A glutamine at the end of a helix, just ahead of an isoleucine and two consecutive prolines, marks the site examined here on the DNA base-flipping protein YbaZ from Ventosimonas gracilis. The binder was an antibody Fv. No laboratory measurement underlies the structures or outcomes that follow; all are predictions.

Target sequence: MLRDKPLSESQLNERHLRLYAALAQIPPGCVMSYGELAQQAGLGRAARWVGRVLAQLPDDSRLPWHRILRADGRLGLPADSPSARKQCERLRSEGVLVENGRVKGFKQDAP

Starting binder: VH: QVQLQQSRAELARPGASVKMSCKASGYTFTHYFMQWVKQRPGQALEWIGYILPSIGFTKNNQKFKDKATLTADKSSSTAYMQLSSLTSDDSAVYYCARREDGRTYWGQGTTLTVSS VL: DIVLTQSPAILSVTPGDSVSLSCRASQSYKKFLHWYQQRSHESPRLLITYGDKRASGIPSRFSGNGSGTDFTLNINSVETEDFGMYFCQQLINGKYTFGGGTKLEIK

The two are predicted to dock like this:
Amino acid sequence: MLRDKPLSESQLNERHLRLYAALAQIPPGCVMSYGELAQQAGLGRAARWVGRVLAQLPDDSRLPWHRILRADGRLGLPADSPSARKQCERLRSEGVLVENGRVKGFKQDAP
Amino acid sequence: QVQLQQSRAELARPGASVKMSCKASGYTFTHYFMQWVKQRPGQALEWIGYILPSIGFTKNNQKFKDKATLTADKSSSTAYMQLSSLTSDDSAVYYCARREDGRTYWGQGTTLTVSS
Amino acid sequence: DIVLTQSPAILSVTPGDSVSLSCRASQSYKKFLHWYQQRSHESPRLLITYGDKRASGIPSRFSGNGSGTDFTLNINSVETEDFGMYFCQQLINGKYTFGGGTKLEIK
């Protein structure tokens, strides 16, 4: 079921909207790091900020927040949180191999 | 089923302005970014910009900053693009498109012809 | 600014041939490259996203590879419906950039 939530006032600034535009295009089964998403969105070196913004999205957001990982391939949400379990479930349903809180085969060029 | 229905072909004179439309159906119009793309005959696609209809936020390719104005009417689920100060270089097919979640949806295109 | 250079500009083949289309990015951005197909008088459609992921509904005869600056779209056993234009595209620094295109035409 698709659910539409109005963006909060803090989620409406230009940086957030550029991030959301880039995030929305990532397809099922594709993953990338917070830093890679920032680069596509034109936000420079903003991986920590991206992580904070995505962590504030509702779990039922239609934006594919679950496809964004730490640079080492680990899920970026608190371990054992309901949101981390949901992220893992969604990734697995898209054919992404997730073991021990890490996406298997994820390859990221670290800065 | 997602559909993007664009307005009919336009014929305009140099120096004029035109406003073309893209009517969306089959999804919640206000919650998805809408892209606009230009294609001159026999040439490549060129990104113009996008709009988020819920709040009217736009981002344009710098090349089109003073050429294209993107707007949306939430009540009719219709996105608009106005092209100003037309020249022969503006003669092209213009597409609206939505790309999200690995899928793309394109309008059928609106042909603009600018002639004296 | 990013420039995407496609080659060849025109590729003439017979149905059943296998072909490769090239796209070179002016700067290296990993696998942030996508491929579109546009048949005559039709709107574009997405074929390959993020270097090598087929979009929904795209036949397995289409595949992509490459990373960094050199990317390839492969079409195994070209079918008559495959003739048309092919464009590569990147989203980098908030800008969408398309290549100049390759026309795949019947020999």

Numbering is sequential along each chain. H: and L: denote the binder's heavy and light chains, and unprefixed residues belong to the target. Each variant was built on and compared with the reference, the best design up to that point.

## Variant 1

The H:Ile55→Thr + H:Arg99→Tyr + L:Asn93→Phe variant underperformed the reference, the starting design, in predicted binding. In CDR-L3, L:Asn93 had made backbone hydrogen bonds with Gln39 and Gln40, which phenylalanine only grazed. The new heavy-chain residues still met Leu17 and Gln25, but the binder shifted. Since any side chain leaves those backbone groups available, altered loop placement may explain the lost bonds.

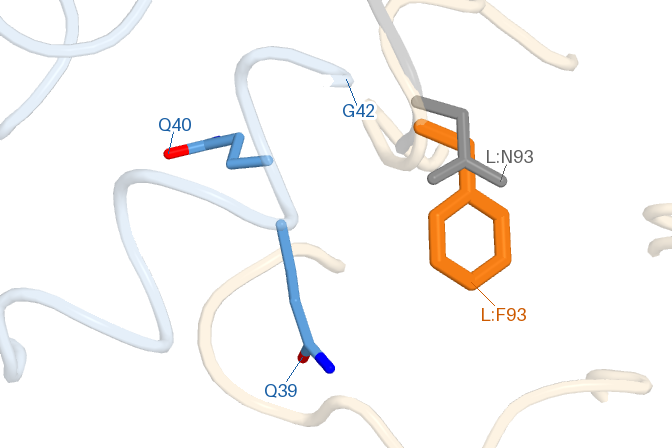
L:Asn93→Phe beside Gln39, Gln40 and Gly42, with the old side chain gray, the new one orange and target residues blue. The close-ups each come from a single predicted structure, whose polar contacts are dashed; the text goes by what most predictions agree on, which may be fewer bonds.

## Variant 2

When introduced into the binder, L:Tyr29→Val + L:Tyr96→Phe impaired predicted binding. L:Tyr29 in CDR-L1 had rested against Gln39, whereas valine, probably too short, found no lasting partner. Position L:96 remained peripheral, and three heavy-chain aromatics lost contacts with Leu17, Tyr20 and Ala21.

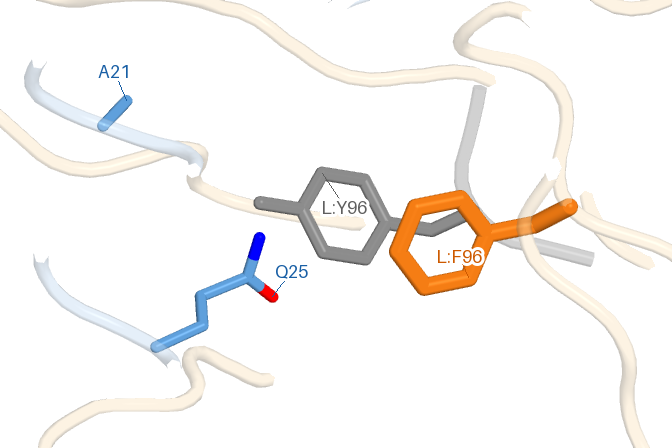
L:Tyr96→Phe near Ala21 and Gln25.

## Variant 3

The H:Leu52→Tyr + H:Asp101→Gly variant was expected to bind more tightly than the reference. In CDR-H2, tyrosine packed against Leu17, which leucine had scarcely reached, and neighboring residues engaged Glu9. In CDR-H3, glycine gave up aspartate's salt bridge with Arg67 and its contact with Pro28, but kept the backbone hydrogen bond to Ala24. The salt bridge was evidently dispensable in this combination, and both substitutions were carried forward.

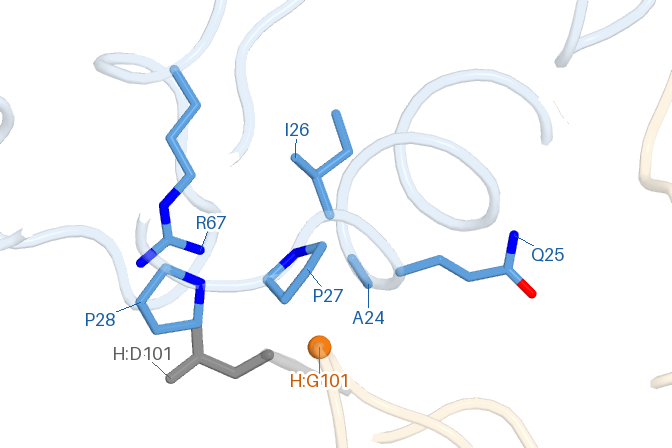
H:Asp101→Gly with Ala24, Pro28 and Arg67.

## Variant 4

With L:Tyr29→Asn + L:Leu91→Tyr, computed binding worsened. L:Leu91 had lain against Ala22 and Gln40; tyrosine added Ala21, Gln25 and a hydrogen bond to the Arg18 backbone. L:Asn29 traded packing on Gln39 for a hydrogen bond to Gln40, while L:Tyr50 lost its hold on Gln40. The new contacts may have come at the expense of better ones.

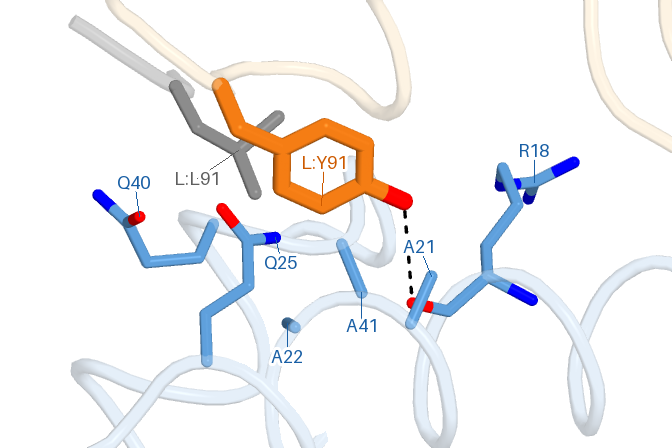
L:Leu91→Tyr among Arg18, Ala21, Ala22, Gln25 and Gln40.

## Variant 5

Modelled binding of the H:Phe33→Tyr + L:Ser28→Trp + L:Gly94→Asn variant fell short of the reference. H:Phe33 in CDR-H1 had covered Leu17, Tyr20 and Ala21, but tyrosine retained only Ala21, perhaps because its hydroxyl suited this nonpolar patch poorly. L:Asn94 lost glycine's backbone hydrogen bond with Gln40. Tryptophan's new contacts with Ala110 and Pro111 did not compensate.

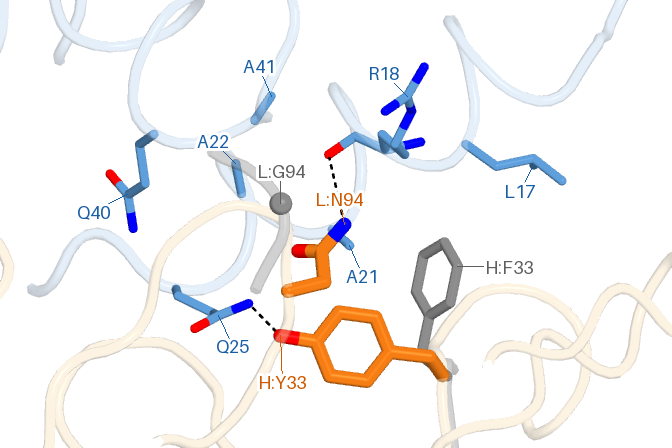
H:Phe33→Tyr and L:Gly94→Asn with Leu17, Ala21 and Gln40.

## Variant 6

Introducing H:Ile55→Leu + L:Lys53→His improved predicted binding. Leucine kept isoleucine's contacts with Glu9 and Leu17 and added Leu12, plausibly because it branches farther from the backbone. In CDR-L2, histidine brushed Gly29, as lysine had, and also Cys30. Both substitutions joined the reference, although their separate contributions were unknown.

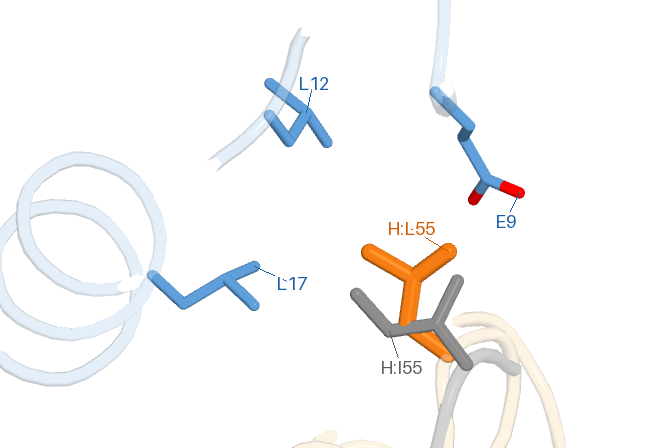
H:Ile55→Leu against Glu9, Leu12 and Leu17.

## Variant 7

The H:Leu55→Pro + L:Phe32→Ala + L:Tyr50→Phe variant was expected to bind far less tightly than the reference. Proline lost Leu12 and Leu17 and hardly reached Glu9, while alanine kept Gln40 but lost Glu36. Without its hydroxyl, L:50 no longer hydrogen-bonded to Gln40 and also left Cys30, though it stayed on Ile26, Pro27 and Met32. Each substitution removed contacts, so none could be singled out.

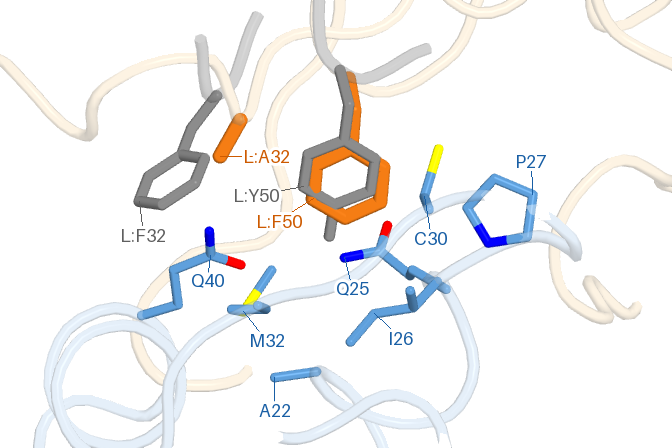
L:Tyr50→Phe and L:Phe32→Ala near Ile26, Pro27, Met32 and Gln40.

## Variant 8

For H:Tyr32→Phe + L:Tyr50→His, predicted binding declined. Phenylalanine lost tyrosine's packing against Arg62. Of L:Tyr50's partners, Ile26, Pro27, Cys30, Met32 and Gln40, histidine kept only Cys30. Its smaller, more polar ring was probably a poor match for this largely hydrophobic surface.

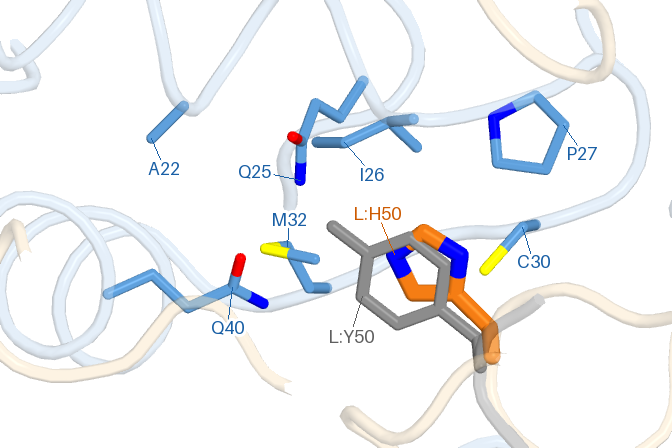
L:Tyr50→His near Ile26, Pro27, Cys30, Met32 and Gln40.

## Variant 9

The H:Glu100→Asp + L:Ile92→Lys + L:Tyr96→Phe variant outperformed the reference in computed binding. L:Phe96 packed against Gln25, which tyrosine had only skimmed, while H:100 and L:92 stayed marginal. Elsewhere, H:His31 hydrogen-bonded to the Asp60 backbone and H:Phe33 reached Ala24, although CDR-H2 lost some contacts with Glu9 and Leu17.

All three substitutions were kept. L:Tyr96→Phe had also appeared in the weaker variant 2, so its value could not be judged apart from its companions.

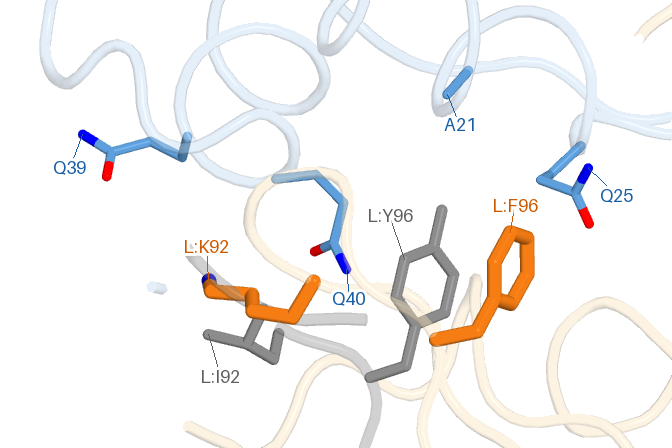
L:Ile92→Lys and L:Tyr96→Phe with Ala21, Gln25, Gln39 and Gln40.

## Variant 10

In this binder, H:Phe33→Tyr + H:Leu55→Thr severely impaired predicted binding. The original residues had covered Leu17, Tyr20, Ala21 and Ala24, and Glu9 and Leu12, respectively. The variant could not be placed reliably on the target, so its contacts were unknown. Both substitutions put hydroxyls into nonpolar positions, and each had featured in an earlier setback.

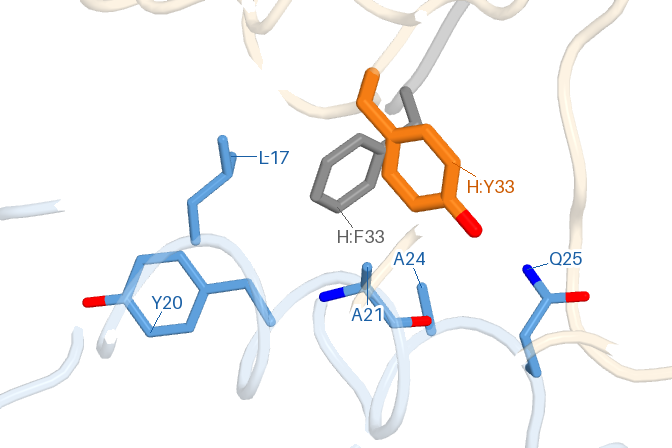
H:Phe33→Tyr, laid onto the reference pose, beside Leu17, Tyr20, Ala21 and Ala24.

## Variant 11

The H:Phe57→Val + H:Gly102→Met + L:Phe96→Ser variant was expected to bind less tightly than the reference. Valine kept Asn13 and Leu17 but lost Leu12, and serine lost Gln25. Methionine settled against Pro27 and Pro28, which glycine had barely approached, but this apparently did not offset removing two aromatic rings.

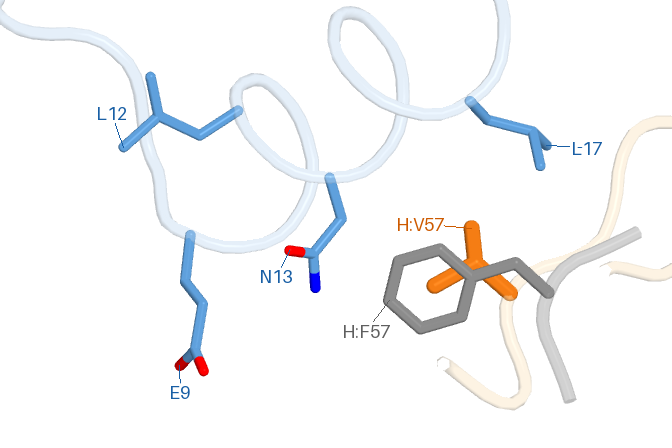
H:Phe57→Val near Leu12, Asn13 and Leu17.

## Variant 12

With H:Tyr50→Ile + L:Lys92→Leu, modelled binding worsened sharply. H:Tyr50 in CDR-H2 had packed on Leu17 and Ala21, whereas isoleucine only grazed Ala21. Contacts from H:His31 to Asp60 and from H:Tyr52 to Tyr20 also disappeared. Because L:92 was peripheral before and after, the lost ring was the likelier cause.

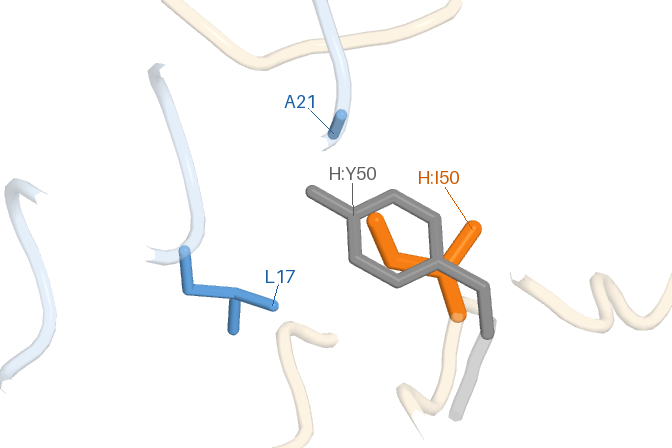
H:Tyr50→Ile beside Leu17 and Ala21.

## Variant 13

The H:Gly101→Ser + L:Tyr29→Val + L:Lys31→Arg variant fell far below the reference in predicted binding. Serine hydrogen-bonded to Arg67 but lost the backbone bond with Ala24. In the reference, L:Tyr29 packed on Met32, Glu36 and Gln40 and hydrogen-bonded to Glu36, while L:Lys31 touched Met32 and formed a salt bridge with Glu36. Their replacements made only glancing contacts, so preserving the positive charge did not preserve the ion pair.

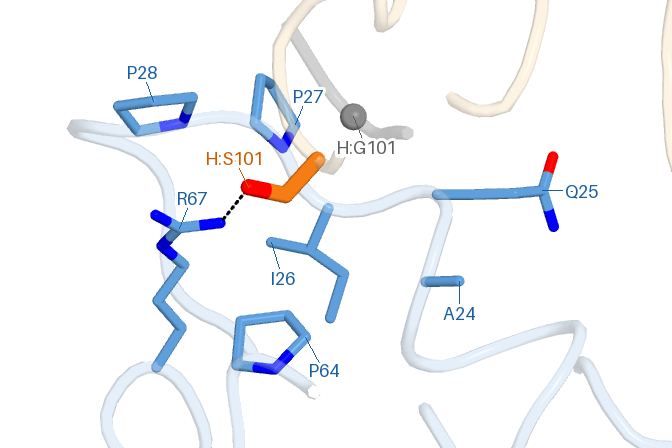
H:Gly101→Ser with Ala24, Pro28 and Arg67.

## Variant 14

Introducing L:Phe32→Leu + L:Phe96→Tyr greatly impaired computed binding. L:Phe32 had come to span Ala22, Gln25, Ile26, Met32 and Gln40, of which leucine retained only Gln40. L:Tyr96 exchanged packing on Gln25 for a hydrogen bond, and CDR-H1 lost contacts with Asp60 and Arg62. Together with variant 7, this suggested that L:32 needed a broad ring rather than hydrophobicity alone.

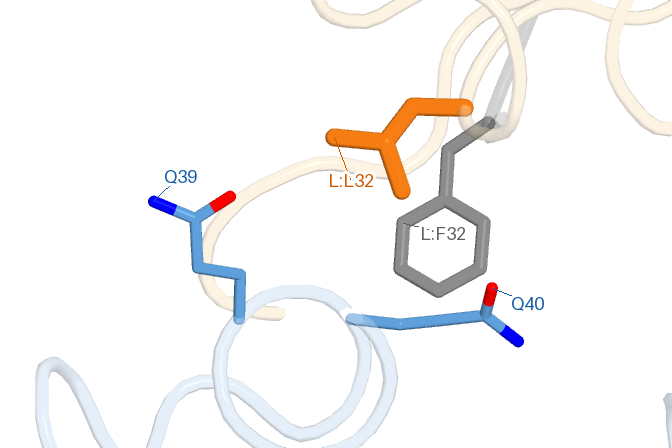
L:Phe32→Leu near Gln39 and Gln40, with the reference binder laid onto the variant's pose.

## Variant 15

The L:Tyr29→Phe + L:Leu91→Arg variant was expected to bind far less tightly than the reference. No dependable arrangement of the complex emerged. Phenylalanine lacked the hydroxyl suited to bonding with Glu36, and arginine placed a long, charged side chain where leucine had fitted against Ala22 and Gln25. Either could have been responsible.

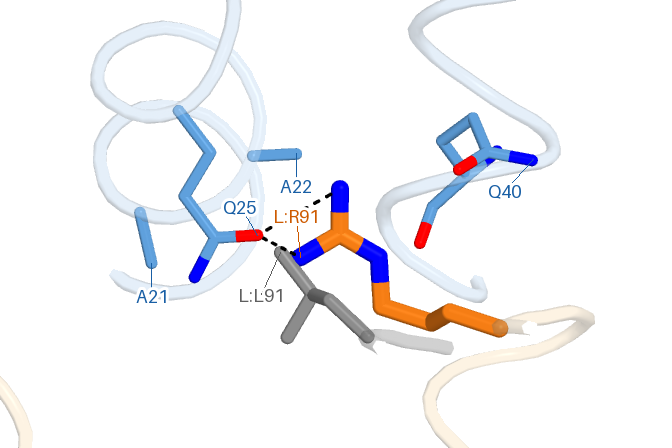
L:Leu91→Arg near Ala21, Ala22, Gln25 and Gln40.

## The final design

Variant 9 was the best design, combining its own substitutions with those of variants 3 and 6. Its predicted binding was far better than that of the starting design, and its interface was modelled with confidence.

Final binder: VH: QVQLQQSRAELARPGASVKMSCKASGYTFTHYFMQWVKQRPGQALEWIGYIYPSLGFTKNNQKFKDKATLTADKSSSTAYMQLSSLTSDDSAVYYCARRDGGRTYWGQGTTLTVSS VL: DIVLTQSPAILSVTPGDSVSLSCRASQSYKKFLHWYQQRSHESPRLLITYGDHRASGIPSRFSGNGSGTDFTLNINSVETEDFGMYFCQQLKNGKFTFGGGTKLEIK

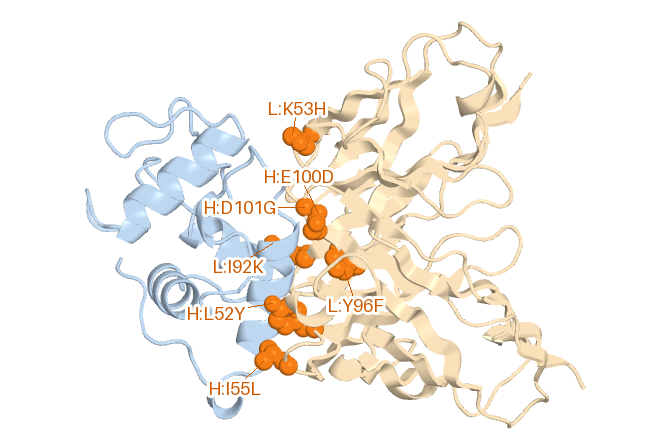
The final complex, with the target pale blue, the binder pale orange and side chains that differ from the start as orange spheres.

## What the target wants

Every variant combined substitutions, so these preferences are inferences. The predictions favor aromatic cover of two largely nonpolar surfaces. H:Phe33, H:Tyr50, H:Tyr52 and H:Phe57 share the helix bearing Leu17, Tyr20 and Ala21, with H:Leu55 extending to Leu12. L:Phe32 and L:Tyr50 cover Ile26 and Met32, with the tyrosine also meeting Pro27 and Cys30. Between these surfaces, Gln25 is flanked by L:Leu91 and L:Phe96 and hydrogen-bonded by H:Arg99.

The favored polar anchors are L:Tyr29 and L:Lys31 at Glu36, and backbone hydrogen bonds from H:Gly101 to Ala24 and L:Asn93 to Gln40. The predictions argue against shrinking the interface rings, adding hydroxyls at H:33 or H:55, removing them at L:29 or L:50, and putting bulk or charge at L:91. New contacts at the rim did not appear to repay losses at these positions.